The target is a MalT-like TPR region domain-containing protein from Bacillus.

Target sequence: MDAVKEHDEKYALARWHLAHRDVQEATKHLRELTGADFEHANQAAFDLSLQYKRLNEWDEAVRIWETLFESSDVHLALKAGIELAKCKEHRQKDAKSALSITESLLSFSSLSERDTKRA

Binder, the working design at the outset: VIEELEKIIEIIKAALKGIDDEIVEDFEEVLKILSRIAKRSGDEEILREVVRLLDKAARKLANYMERKNNS

In silico complex, binder last:
Amino acid sequence: MDAVKEHDEKYALARWHLAHRDVQEATKHLRELTGADFEHANQAAFDLSLQYKRLNEWDEAVRIWETLFESSDVHLALKAGIELAKCKEHRQKDAKSALSITESLLSFSSLSERDTKRA
Amino acid sequence: VIEELEKIIEIIKAALKGIDDEIVEDFEEVLKILSRIAKRSGDEEILREVVRLLDKAARKLANYMERKNNS
Repeated sequence: MDAVKEHDEKYALARWHLAHRDVQEATKHLRELTGADFEHANQAAFDLSLQYKRLNEWDEAVRIWETLFESSDVHLALKAGIELAKCKEHRQKDAKSALSITESLLSFSSLSERDTKRA
Repeated sequence: VIEELEKIIEIIKAALKGIDDEIVEDFEEVLKILSRIAKRSGDEEILREVVRLLDKAARKLANYMERKNNS
């Protein structure tokens, strides 16, 4: 039995539920994927963080965003950093932290990679 | 400072309307964050940092547009 293929199938099912606006079922599947090692693990974590945000589970969402922000996945680090900065500004009223994160976002190579030709 | 911020934001928004690229969403989120910080802060030091970061964002956008037009 290949646990990686089972995780991929569960993630695809979660994505199908999100596409059909079955948020509760999608969140259930995404939660079960927490900590799993598979190709889409980082994207699944980010998807879950958005559901935690929707559910006002801010501590859990922030934990995921901090992990992704420090990861080597530059695209998801950018997305997570945006969410962190919004949270710092809005919920924690910490303008200095939000500004520091924003400056890091503007320096991310993913913005530079998107600025380069069609890759 | 607030008036300067609003002018820079409008310039960036106008430039973004000419771009059909997912990078627009990232720049729009950055603008929202900076605008909310500026609206809530009475601290001149923080407002000056918002202006500096808006200028930095405008420079990255200008570089993107220059490369796009040259391709």

Every structure here, and every verdict on better or worse binding, is a computer prediction that no experiment has tested.

Q: The first round makes two replacements in the binder together. E29K, on helix 2, turns an acid into a base; R67H, late in helix 3, exchanges arginine for a smaller, weaker base. How does the pair fare?

A: It ranks about level with the working design, which stays as it was. The binder's Glu29 lies against the target's Ile82 and forms a salt bridge with its Lys86. Lys29 keeps the Ile82 contact but, sharing Lys86's charge, loses the bridge. Arg67 only grazes the target's Ser112, and His67 has no steady contact. Losing that salt bridge seems to cost little in this pairing.

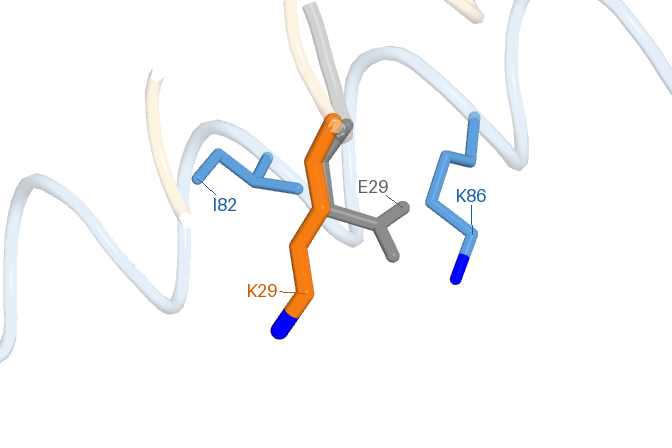
E29K in close-up, with the old side chain in gray, the new one in orange and the target's Ile82 and Lys86 in blue. These views use one predicted model apiece and draw its polar contacts as dashes; the text follows the consensus of the predictions, so the two can differ.

Q: Position 29 changes again, now to an aromatic residue with E29F, while R52K on helix 3 swaps one positive side chain for another. Better or worse?

A: The calculation strongly disfavors this pair, and the working design is kept. Arg52 had a salt bridge with the target's Glu103, and Glu29 had its contacts with Ile82 and Lys86. The variant's modelled pose is too uncertain to show what replaces them. Lys52 keeps its charge, so the bulky, uncharged Phe29 is perhaps the likelier problem, but the two are not separated.

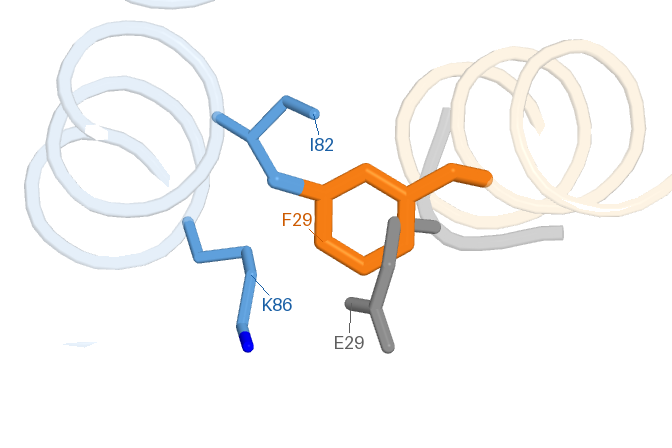
E29F in close-up, beside the target's Ile82 and Lys86.

Q: What if position 29 keeps its negative charge but gets shorter, with E29D, while L53F puts a ring in the middle of helix 3?

A: This is a large predicted loss, so the working design stands. Leu53 packs against the target's Leu99, Thr102, Glu103 and Leu106, a broad set of neighbors. No trustworthy pose shows where Phe53 or Asp29 would go. A ring may be too large for the space leucine fills, though Asp29 could share the blame.

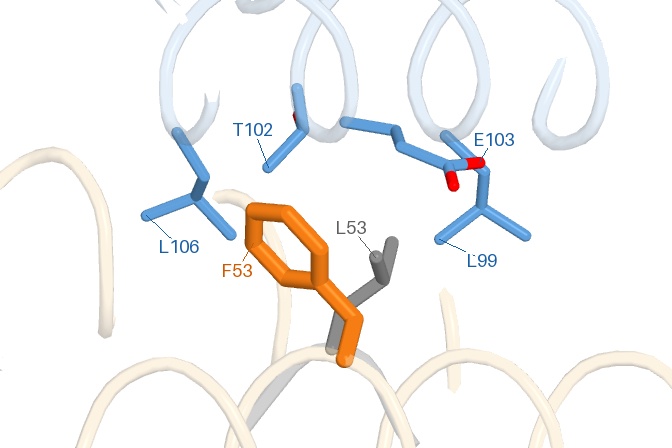
L53F laid onto the earlier design's pose, with the target's Leu99, Thr102, Glu103 and Leu106.

Q: Two replacements now fall toward the end of helix 3: K60F, lysine to phenylalanine, and Y64H, tyrosine to histidine. What happens?

A: The variant ranks worse, and the working design does not change. Lys60 packs on the target's Leu106, hydrogen-bonds to that residue's backbone and also hydrogen-bonds to Ser112. Phe60 lies against Ser109 and Ser110 instead. Position 64 has no steady contact before or after. Elsewhere, the binder's Phe27 and Val30 gain contacts with Leu106 and Leu105, while Ile23 loses Leu111. A likely reason for the loss is that phenylalanine's side chain cannot replace lysine's hydrogen bonds.

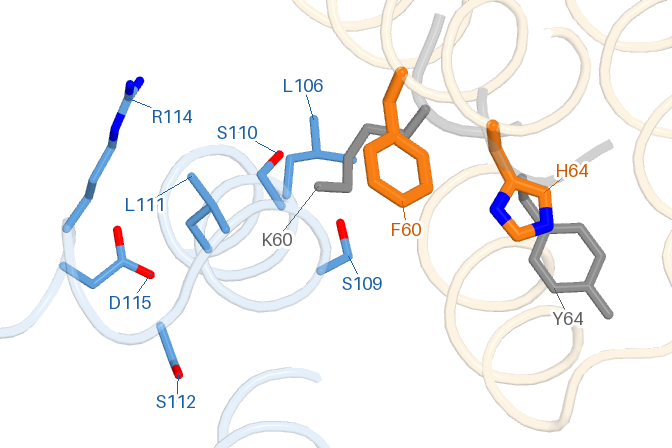
K60F and Y64H in close-up, with the target's Leu106, Ser109, Ser110, Leu111, Ser112, Arg114 and Asp115.

Q: I37K places a charge on helix 2, and I46V trims a side chain early in helix 3. Does the binder tolerate both?

A: It is expected to be a far weaker binder, so neither replacement is kept. Ile37 packs on the target's Glu89 and Leu99, and Ile46 on its Ala95. The new pose cannot be trusted for contacts. A charged lysine is a poor match for greasy Leu99, which may explain much of the drop, but I46V is not ruled out.

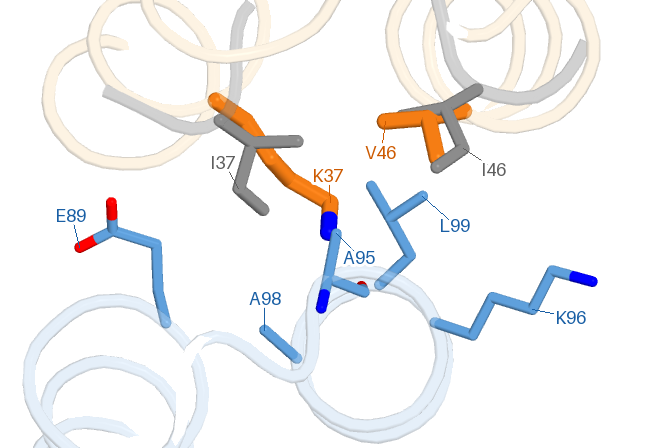
I37K and I46V laid onto the earlier design's pose, with the target's Glu89, Ala95, Lys96, Ala98 and Leu99.

Q: Near the end of helix 2, R40Y trades a positive charge for an aromatic ring; R67L makes position 67 greasy. Where does this round land?

A: Predicted affinity hardly moves, and the working design remains. Arg40 packs on the target's Glu89, forms a salt bridge with it and hydrogen-bonds to its backbone, yet sits near Lys93, a like charge. Tyr40 only brushes Glu89, and Leu67 has no steady contact. Relief from the repulsion by Lys93 may offset the lost attraction.

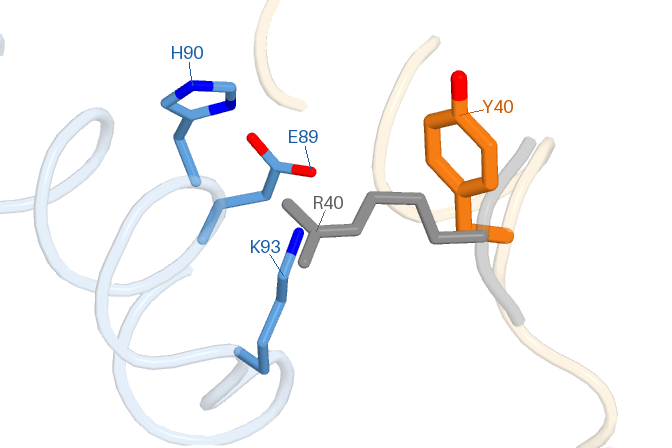
R40Y in close-up, with the target's Glu89, His90 and Lys93.

Q: Suppose position 40 keeps its positive charge, with R40K, and Y64H returns as its partner. Is that any different?

A: Again the result is roughly even, and the working design carries on. Lys40 retains the salt bridge with the target's Glu89 but not the packing or the backbone hydrogen bond. His64, like Tyr64, touches nothing steadily. Keeping the charge is apparently enough here. Because Y64H is harmless in this company, K60F looks the likelier cause of the earlier loss they shared.

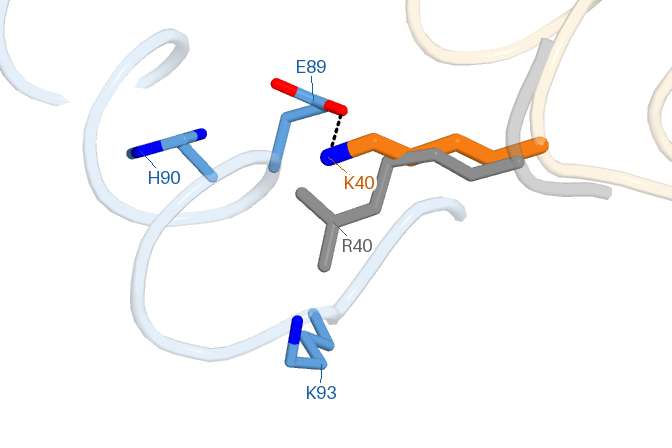
R40K in close-up, with the target's Glu89, His90 and Lys93.

Q: Two lysines on helix 3 change together: K56R keeps the charge, and K60L removes it. What is the net effect?

A: There is next to none in the ranking, so the working design is unchanged. Arg56 keeps lysine's salt bridge with the target's Glu103 and its packing on Leu106, and adds a hydrogen bond to Ser107. Leu60 still packs on Leu106 but loses both hydrogen bonds. The binder's Arg36 also loses its salt bridge with Glu89. The gain at 56 may balance the losses.

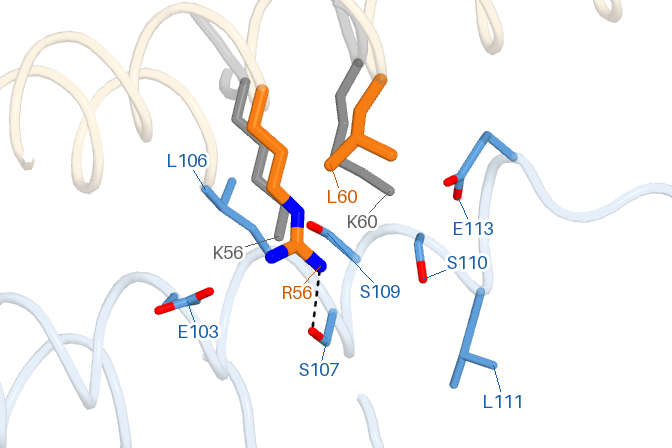
K56R and K60L in close-up, with the target's Glu103, Leu106, Ser107, Ser109, Ser110, Leu111 and Glu113.

Q: This round removes two negative charges: D26N on helix 2 and E49T on helix 3. Does the interface miss them?

A: The pair is a predicted gain, and both replacements are carried forward in a new working design. Asp26's salt bridge with the target's Lys79 becomes a hydrogen bond from Asn26, which also packs on Ile82. Thr49 keeps Glu49's packing on Leu99 without placing a like charge near Glu103. The binder's Glu22 gains packing and a hydrogen bond with His75. Less repulsion at 49 probably helps, but the pair shares the credit.

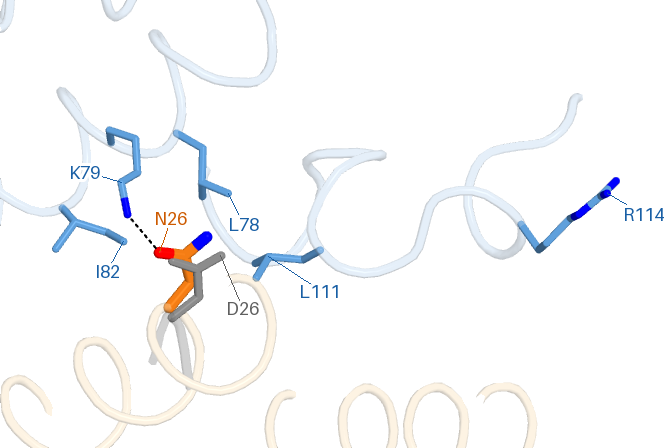
D26N in close-up, with the target's Leu78, Lys79, Ile82, Leu111 and Arg114.

Q: From that design, L34Q makes a helix 2 position polar, and T49Y puts a large ring where the threonine has just gone in. What follows?

A: The variant ranks far worse and is dropped. Thr49 packs on the target's Leu99, while Leu34 makes only light contact with Leu99 and Thr102. The model gives no dependable view of the new side chains. Tyrosine is much bigger than threonine, so crowding is a plausible cause, with polar Gln34 another.

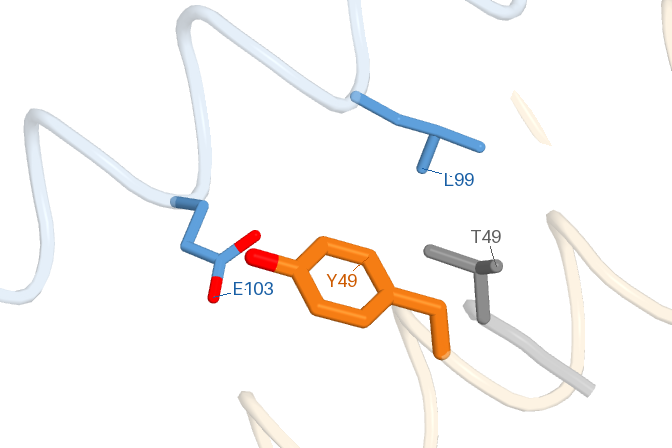
T49Y laid onto the earlier design's pose, with the target's Leu99 and Glu103.

Q: N26D restores the original acid on helix 2, and I46Y enlarges a side chain on helix 3. Is this a step up or down?

A: It is a step down: predicted affinity decreases, and the working design keeps Asn26 and Ile46. Yet Asp26 regains the salt bridge with the target's Lys79 and packs on Leu78, Ile82 and Leu111, while Tyr46 touches Lys96 and Leu99 as well as Ala95. The binder's Ile37 and Lys60 also gain contacts, with Ala95 and Ser112. Only Glu22 loses, giving up His75. These contacts do not explain the result.

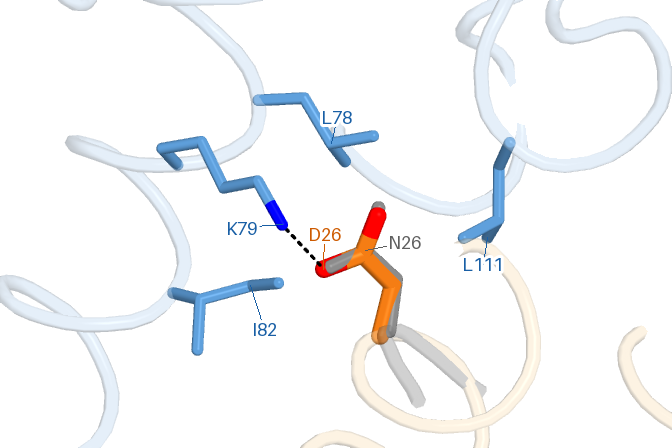
N26D in close-up, with the target's Leu78, Lys79, Ile82 and Leu111.

Q: R40F and L53F place a phenylalanine on each of the two helices. Can they fit?

A: The calculation disfavors them heavily, and the working design holds. Arg40 had its salt bridge with the target's Glu89, and Leu53 its packing on Leu99, Thr102, Glu103 and Leu106. The new arrangement is not predicted with confidence. Phe53 has now met a large loss with two different partners, and an aromatic Tyr40 was tolerated earlier, so the bulk at 53 is the stronger suspect.

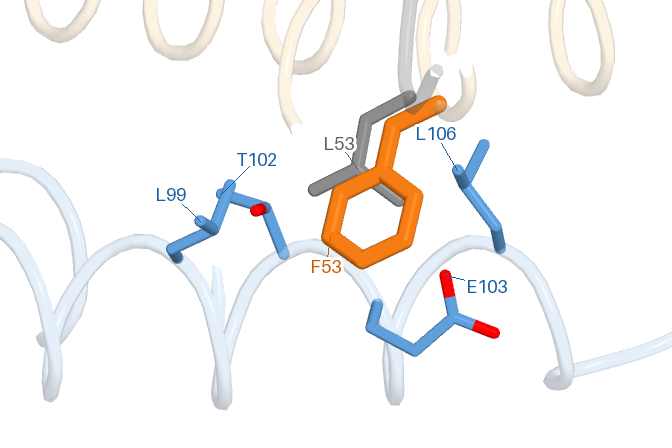
L53F in close-up, with the target's Leu99, Thr102, Glu103 and Leu106.

Q: Position 53 now receives a charge through L53R, while E22D shortens an acid at the start of helix 2. How does this rank?

A: Far worse, so the working design is retained. Glu22 packs on and hydrogen-bonds to the target's His75 and pairs with Lys79; Leu53 has its usual four neighbors. No reliable contacts emerge for the variant. Putting a charge beside Leu99 and Leu106 is a likely cost, though the shorter Asp22 may contribute.

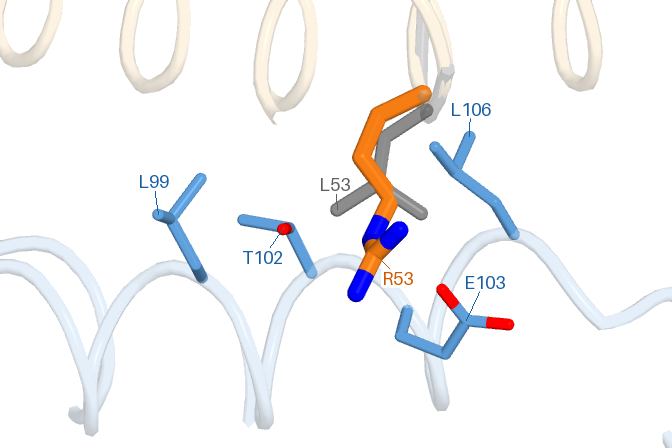
L53R in close-up, with the target's Leu99, Thr102, Glu103 and Leu106.

Q: I37Y brings a ring to the middle of helix 2, and K56R revisits a conservative swap on helix 3. What is the verdict?

A: This is another large predicted loss, and the working design survives. Ile37 packs on the target's Glu89 and Leu99, and Lys56 on Leu106; the variant's own contacts are unclear. Since K56R was tolerated beside K60L earlier, the larger, more polar Tyr37 is the likelier cause, although the surrounding design has changed since.

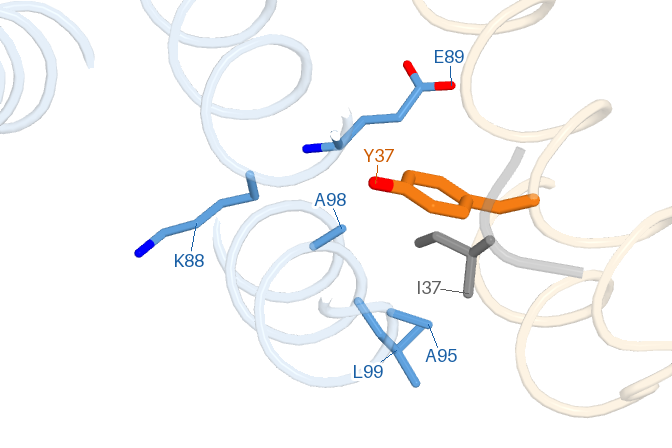
I37Y in close-up, with the target's Lys88, Glu89, Ala95, Ala98 and Leu99.

Q: I23V shaves a little off a greasy side chain early in helix 2, and G42S alters the loop between helices 2 and 3. Do such small changes matter?

A: They bring a large predicted gain, and both go into the working design. Ile23 packs on the target's Leu111; Val23 packs on Ser112, Glu113 and Arg114. The binder's Asp21 gains a salt bridge with Arg114. Glu22 gives up His75 for a hydrogen bond to the backbone of Asp115, despite the like charge there, and Ala57 loses Leu106. Position 42 has no steady contact either way. The new charge pair may help, but G42S cannot be excluded as a contributor.

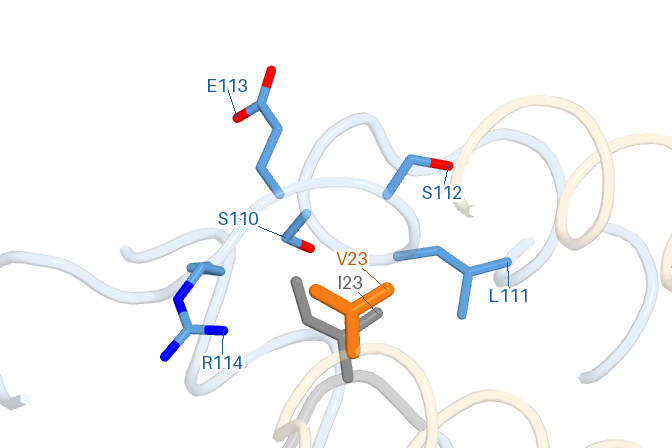
I23V in close-up, with the target's Ser110, Leu111, Ser112, Glu113 and Arg114.

Q: I37L exchanges one greasy side chain for another of the same size, and R67F replaces a charge with a ring. Is this a safe pair?

A: No: it is expected to be a much weaker binder, and the working design stays. Leu37 keeps the target's Glu89 and Leu99 and adds Ala95. Phe67, however, lacks Arg67's hydrogen bond to the backbone of Ser112. Asp21 loses Arg114, and Glu22 swaps Asp115 for Lys79, while Ala57 regains Leu106. The lost polar contacts are the likelier reason, though I37L is not cleared.

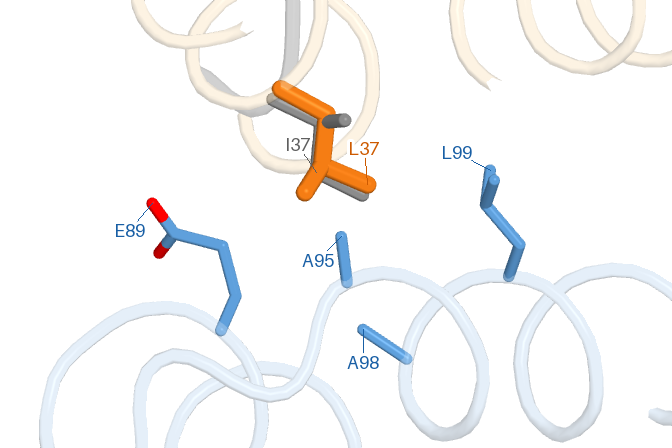
I37L in close-up, with the target's Glu89, Ala95, Ala98 and Leu99.

Q: On helix 3, A57L adds greasy bulk and R59E reverses a charge. Does either help?

A: The round is a near tie, so the working design is not replaced. Ala57 barely reaches the target's Leu106, whereas Leu57 packs on it. Position 59 has no steady contact before or after. The binder's Phe27 and Ile33 gain Ser112 and Ile82, while Asn26 loses Ile82. Why the added packing brings no gain is not clear from the contacts.

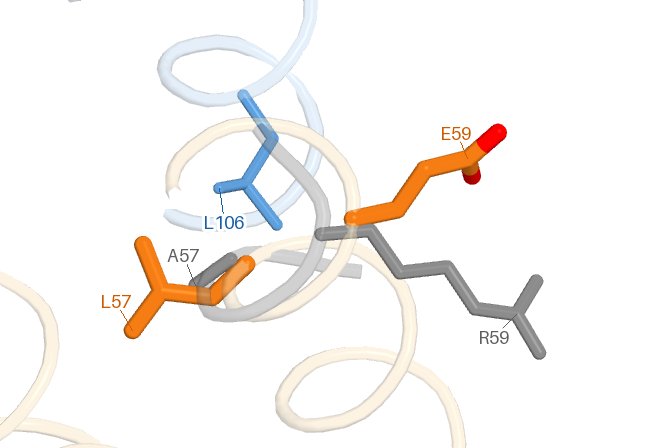
A57L and R59E in close-up, with the target's Leu106.

The best design overall is therefore the one carrying D26N, E49T, I23V and G42S, predicted to be far better than the start: VIEELEKIIEIIKAALKGIDDEVVENFEEVLKILSRIAKRSSDEEILRTVVRLLDKAARKLANYMERKNNS

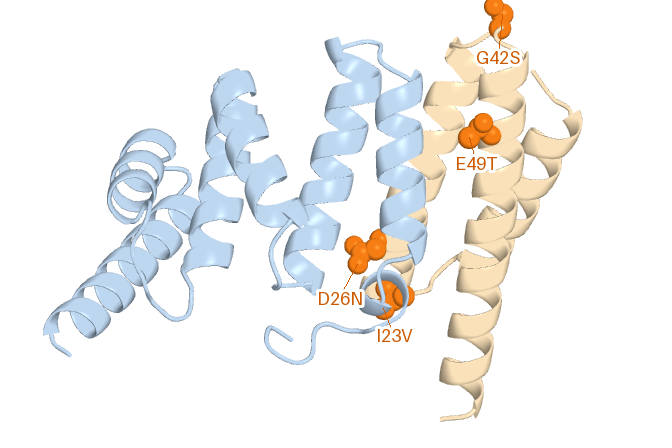
The whole final complex, with the target in pale blue, the binder in pale orange and the side chains that differ from the start as orange spheres.

Q: What, then, does this target want from a binder?

A: The predictions favor a greasy core flanked by polar contacts. Leu53, facing the target's Leu99, Thr102, Glu103 and Leu106, is the clearest anchor: phenylalanine and arginine there both came with large losses. Ile37, against Glu89 and Leu99, is best left alone, since lysine, tyrosine and leucine all accompanied large losses, though never by themselves. Ile46, near Ala95, also looks worth keeping, with the same caution.

Position 49 suits a small, uncharged side chain such as threonine, which touches Leu99 without crowding it or repelling Glu103. At 60, lysine serves well and leucine was tolerated beside K56R, but phenylalanine was not favored. Position 40 is forgiving: lysine and tyrosine both held level.

At the start of helix 2, valine at 23, with Asp21 near Arg114 and Glu22 near the backbone of Asp115, goes with the largest predicted gain, shared with G42S. Arg67's hydrogen bond to Ser112 seems worth preserving in that setting. Avoid large rings or charges in the greasy core, and do not count contacts alone: some variants gained them and still ranked no better.